Student: The target is Tat pathway signal sequence, from Omphalotaceae.

Target sequence: MVCTNFEPSPSLTSLVYSPAHTAFRYEVHQFSASFGSYITEYQGPPTEALDEKWHDLYRYGISQISGSEAEKLVDKTVPIPGDEDNYIISLEVFHQLHCLNLLRKSLYPDHYPTELFIHLEHCVDIIRQALLCNVDITPIPWRWSEFGQITVPRMDGSHGCVDFASIQKWAYDHQLRTEFNSSINLDLGSGVTSNQE

Starting nanobody: EVQLVESGGGLVQPGRSLTLSCAASGFTFSRYQMGWYRQAPGKQRELVAAIDSRFTNYIDSVRGRFTISRDNAKNSIYLQMNSLRPEDTALYYCARRDWEDFPGSLKLYWGQGTQVTVSS

All structures and outcomes here come from comparing computed predictions, not from measurements.

The first round changes the binder's R to L at position 54 and F to Q at position 55 in CDR2, and G to L at position 104 in CDR3. R54 hydrogen-bonds to target Q168, F55 rests on target Q168, K169 and Y172, and the G104 backbone bonds to target S182. What happens?

Tutor: Predicted binding is weaker, so the starting design stays. L104 reaches target I62, but the Q168 and S182 bonds disappear, and Q55 keeps only Y172. These losses probably outweigh the gain.

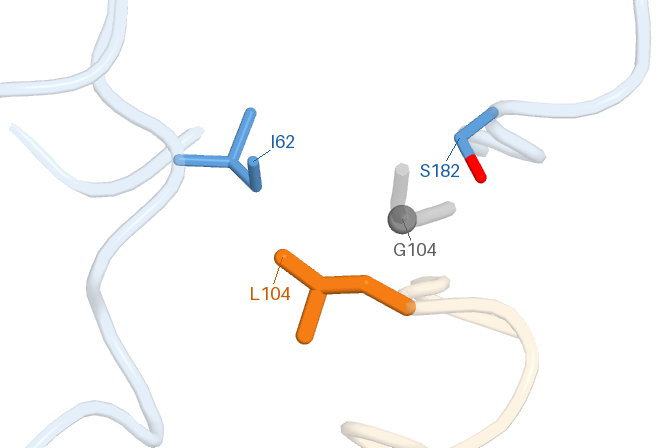
G to L at position 104 near target I62 and S182, with the old residue gray, the new orange and the target blue. Throughout, dashed lines are the polar contacts of just the one model drawn; the text counts only contacts that most of the models share.

Student: What about R to F at position 97 and D to E at position 101, in CDR3? R97 hydrogen-bonds to target Q175 and the L176 backbone; D101 bonds to target H55 and touches Y58.

Tutor: The pair is predicted to be advantageous and becomes the best design so far. F97 only grazes Q175, while E101 keeps H55 and bonds to the backbone of target Y60. Glutamate's longer reach may help, though neither substitution is tested alone.

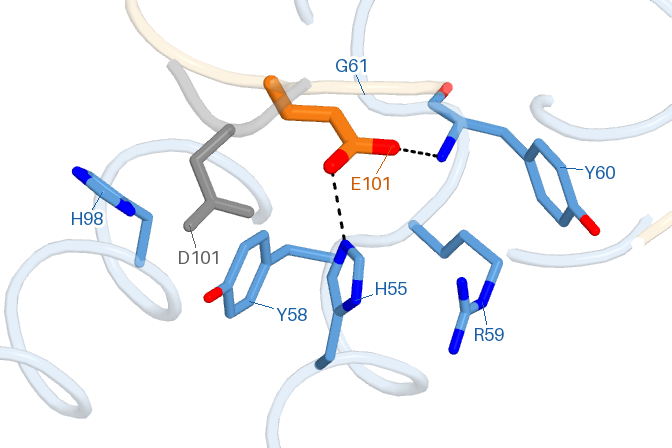
D to E at position 101, with target H55, Y58 and Y60.

Student: And D to Q at position 52, in CDR2? The aspartate hydrogen-bonds to target Y60 and lies against Y60 and Y172.

Tutor: This is predicted to be very damaging and is dropped. No reliable binding arrangement emerges. Perhaps the space by those tyrosines suits only a short or charged side chain.

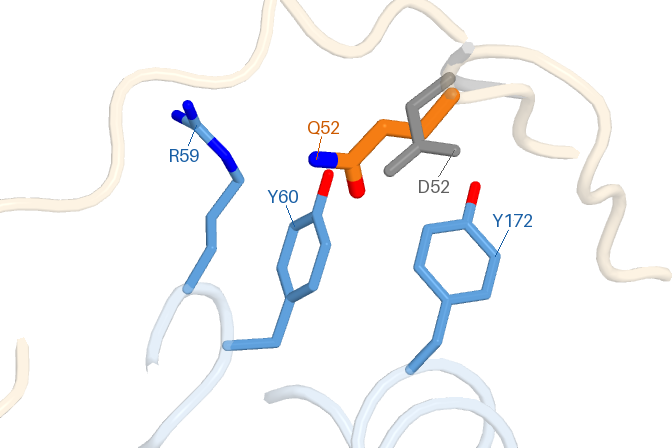
D to Q at position 52, overlaid on the earlier pose, with target R59, Y60 and Y172.

Student: What does R to L at position 54 do alone? Here the arginine bonds to target Q168 and the backbone of target D56.

Tutor: Predicted affinity is much lower, so arginine stays. Leucine finds no lasting partner, probably because its short, nonpolar side chain cannot supply those hydrogen bonds.

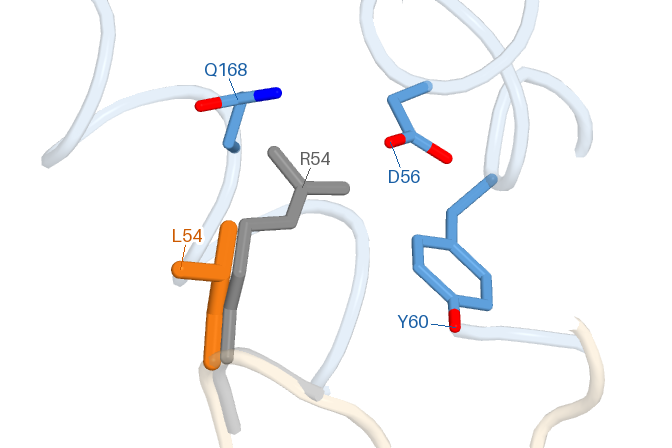
R to L at position 54, with target D56, Y60 and Q168.

Student: Next is I to W at position 51, in CDR2, where the backbone bonds to target Y172.

Tutor: The modelled interaction gets far weaker, and isoleucine is kept. The binder can no longer be placed with confidence. A backbone contact does not explain this, but tryptophan's bulk might distort the loop.

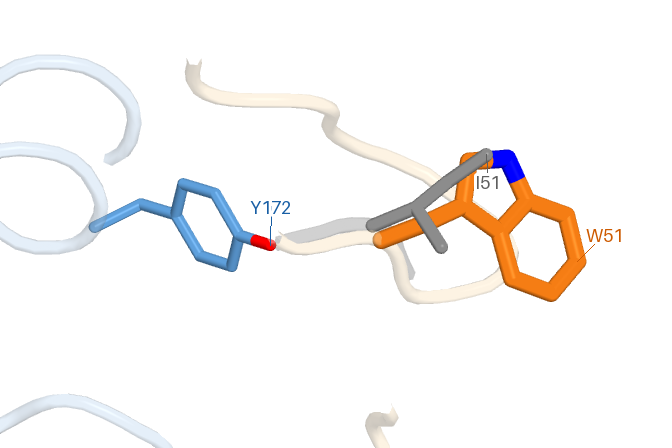
I to W at position 51, beside target Y172.

Student: Consider F to Y at position 55 with two CDR3 substitutions, W to Y at position 99 and L to I at position 106. F55 lies on target Q168, K169 and Y172; W99 touches target Y60, I62, Q175 and L176; L106 touches L176 and pairs backbones with target F180.

Tutor: Together they are predicted to be very harmful, and none is kept. With no trustworthy pose, the contacts cannot show which of these conservative substitutions is responsible.

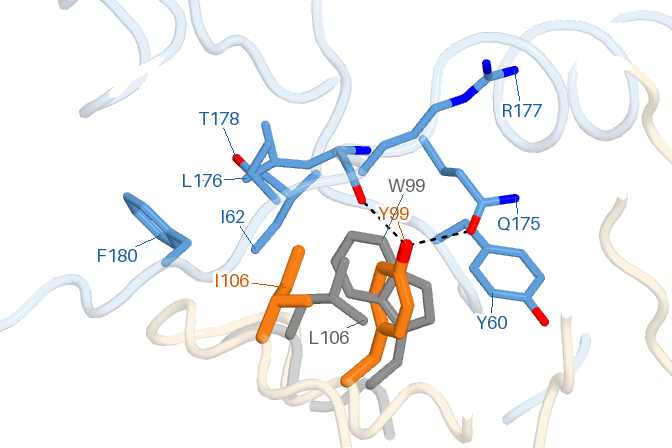
W to Y at position 99 and L to I at position 106, with target Y60, I62, L176 and F180.

Student: How about Q to E at position 33, in CDR1, with F to W at position 55? Q33 touches target Y60 and bonds to target Y172 and Q175, while F55 sits on the helix carrying Y172.

Tutor: The pair is predicted to be tolerated, with no clear gain, so the best design so far stands. E33 forms a salt bridge with target R177, and W55 adds Y60. Binder W99 loses its Y60 contact and Q175 bond, which may offset those additions.

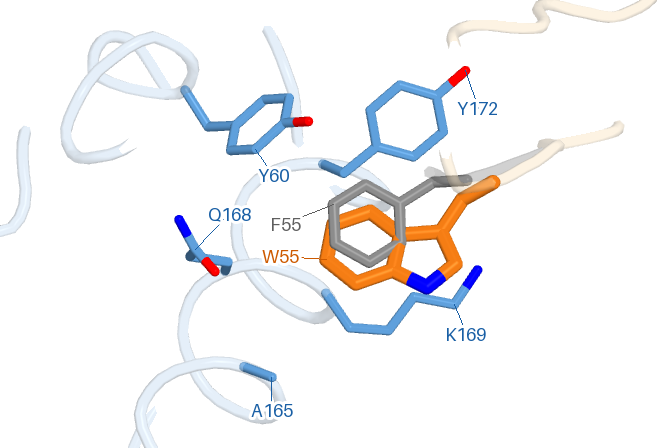
F to W at position 55, with target Y60, Q168, K169 and Y172.

Student: And Q to E at position 33 alone, starting from those same contacts?

Tutor: Predicted binding is stronger, and E33 is carried forward. It keeps the bond to target Y172 and again bridges to R177, so charge pairing is the likely benefit. The comparison suggests that W55 cancels this gain in the previous round.

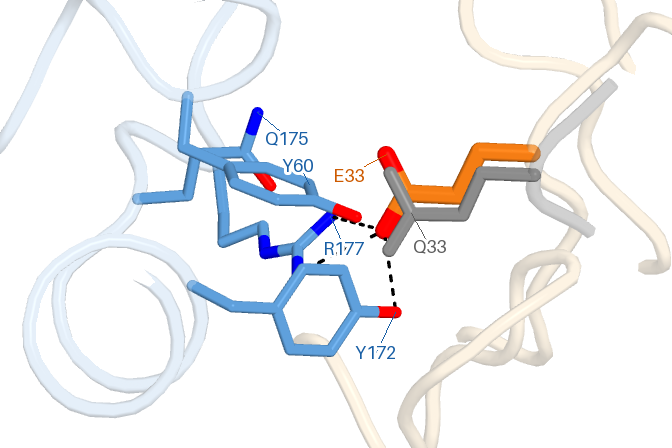
Q to E at position 33, with target Y172, Q175 and R177.

Student: What of F to Q at position 55? The ring now touches target Y60, Q168, K169 and Y172.

Tutor: The modelled interaction gets much weaker, so phenylalanine remains. No dependable pose is found. A flexible, polar side chain probably cannot replace a broad ring against this helix.

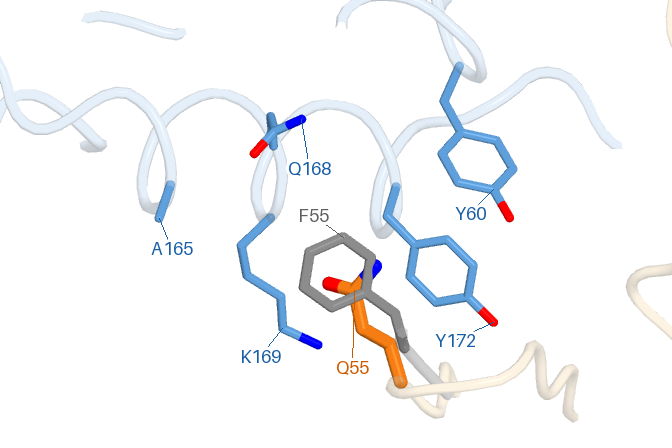
F to Q at position 55, with target Y60, Q168, K169 and Y172.

Student: Take F to L at position 55, on that same patch, with K to Y at position 107, a CDR3 residue that just brushes target E179.

Tutor: Predicted affinity is far lower, and both are discarded. L55 loses target Q168, while Y107 stays marginal. Leucine may cover too little of the helix, though the tyrosine could share the blame.

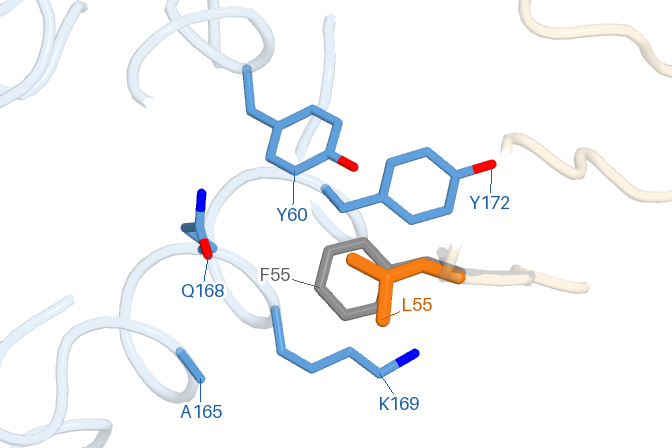
F to L at position 55, with target Y60, Q168, K169 and Y172.

Student: This round combines F to W at position 55, N to Y at position 57 in CDR2, and W to P at position 99. F55 covers its usual patch, N57 touches target Y172, and W99 rests on target I62, Q175 and L176.

Tutor: The combination is predicted to be helpful and becomes the best design so far. W55 keeps the patch and adds a backbone bond to Y172, and Y57 spans target Y172 and D173. P99 scarcely meets the target, but binder E33 gains a bond to Q175, and L106 settles against target L176 and T178. Wider aromatic coverage or a reshaped CDR3 could explain it; no single substitution earns the credit.

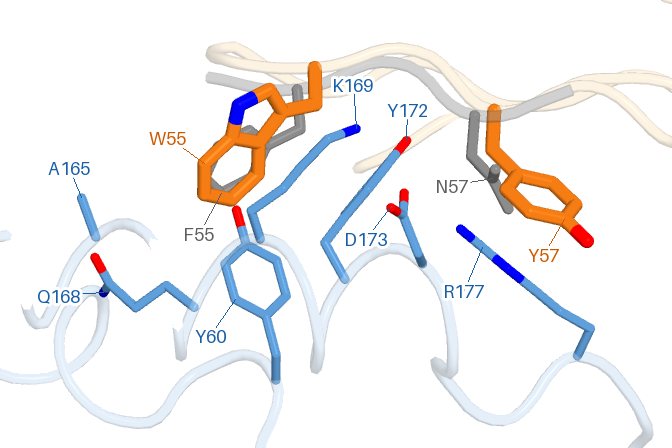
F to W at position 55 and N to Y at position 57, with target K169, Y172 and D173.

Student: What follows from A to Y at position 50 in CDR2 and L to R at position 108 in CDR3? A50 lightly touches target Y172 and R177; L108 lies against target E179 and bonds to it through its backbone.

Tutor: They are predicted to be severely damaging and are dropped. The pose becomes uncertain. Tyrosine may crowd a tight space, but its effect cannot be separated from the arginine's.

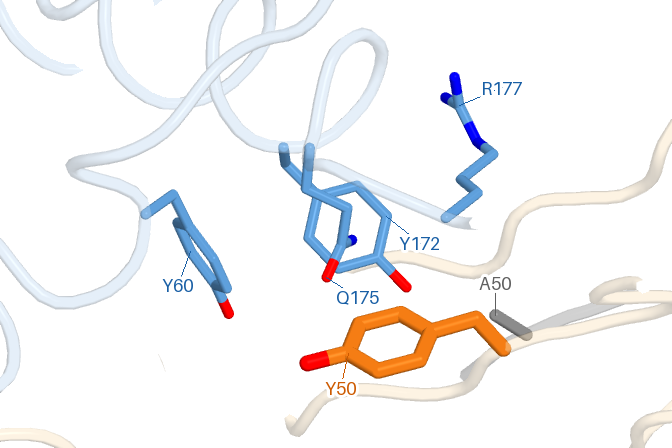
A to Y at position 50, with target Y172, Q175 and R177.

Student: And R to F at position 31, in CDR1, with L to V at position 106? R31 forms a salt bridge with target E48; L106 lies along target L176, R177 and T178 and pairs backbones with F180.

Tutor: Predicted binding is much weaker, so neither stays. F31 touches target E48 and E52 and bonds through its backbone to R59, but the salt bridge is gone. V106 holds L176 and F180 while losing R177 and T178. Lost charge, shorter reach or both may matter.

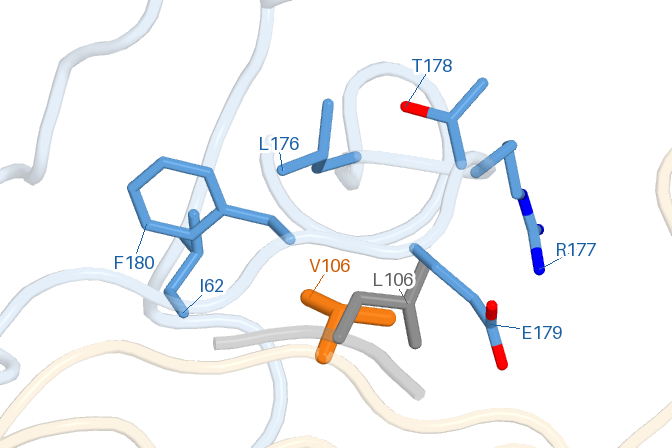
L to V at position 106, with target L176, R177, T178 and F180.

Student: What about R to Y at position 31 and W to I at position 55? R31 pairs with target E48, and W55 covers target Y60, Q168, K169 and Y172.

Tutor: These are predicted to be highly harmful and are not kept. Y31 offers E48 only a hydrogen bond, I55 touches only Y172, and binder R54 loses Q168. Both charge pairing and helix coverage seem to suffer.

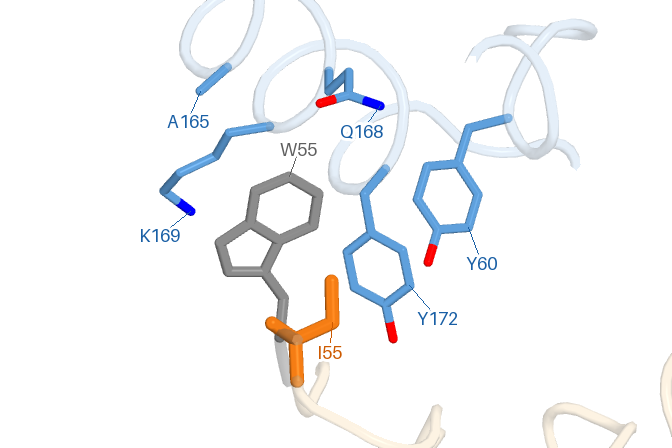
W to I at position 55, with target Y60, Q168, K169 and Y172.

Student: How do F to W at position 97 and L to F at position 106 fare? F97 leans on target R177, and L106 on target L176 through T178.

Tutor: Predicted affinity is far lower, leaving the best design so far unchanged. Both new residues keep the old partners, so local contacts do not explain it. Elsewhere, binder W55 loses target Y60, and E101 loses its bond to target H55 and contact with R59, suggesting that the added bulk shifts the binder.

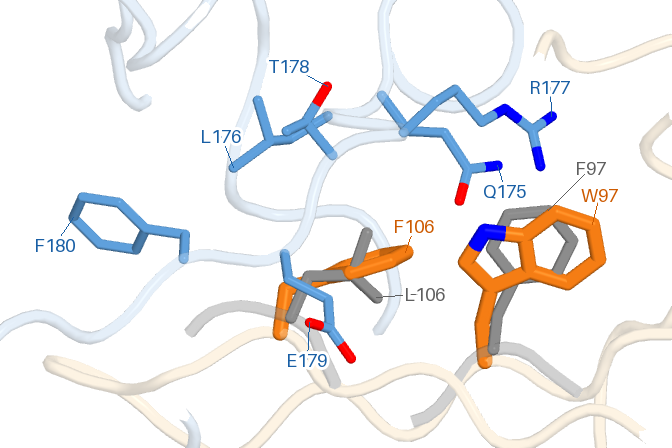
L to F at position 106 and F to W at position 97, with target L176, R177 and T178.

Student: Which design is best overall?

Tutor: The one carrying E33, W55, Y57, F97, P99 and E101: EVQLVESGGGLVQPGRSLTLSCAASGFTFSRYEMGWYRQAPGKQRELVAAIDSRWTYYIDSVRGRFTISRDNAKNSIYLQMNSLRPEDTALYYCARFDPEEFPGSLKLYWGQGTQVTVSS

Its predicted binding is far stronger than the starting design's, with moderate confidence in the modelled interface.

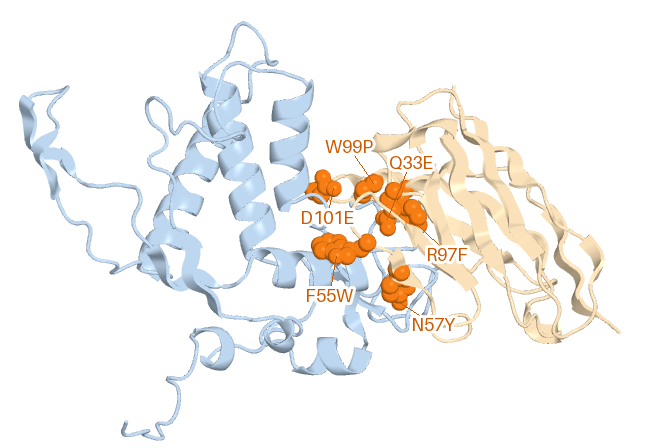
The final complex, with the target pale blue, the binder pale orange and the substituted side chains as orange spheres.

Student: What does this target want from a binder?

Tutor: The predictions favor matched charges, with binder E33 facing target R177 and binder R31 facing target E48. They also favor hydrogen-bonding side chains: binder D52, R54 and E101 meet target Y60, Q168 and H55, respectively.

The target helix around Y172 appears to suit F or W at binder position 55, with tryptophan gaining only alongside Y57 and P99. Binder L106 and L108 follow the target loop from L176 to F180. Binder F102 sits against target F94, H95 and H98, though it is never varied.

The predictions argue against tryptophan at binder position 51, glutamine at 52 or 55, and leucine at 54. Less certainly, since these come in combinations, they disfavor aliphatic residues at 55, losing the charge at 31, extra bulk at 50 or 97, and replacing the leucines at 106 and 108.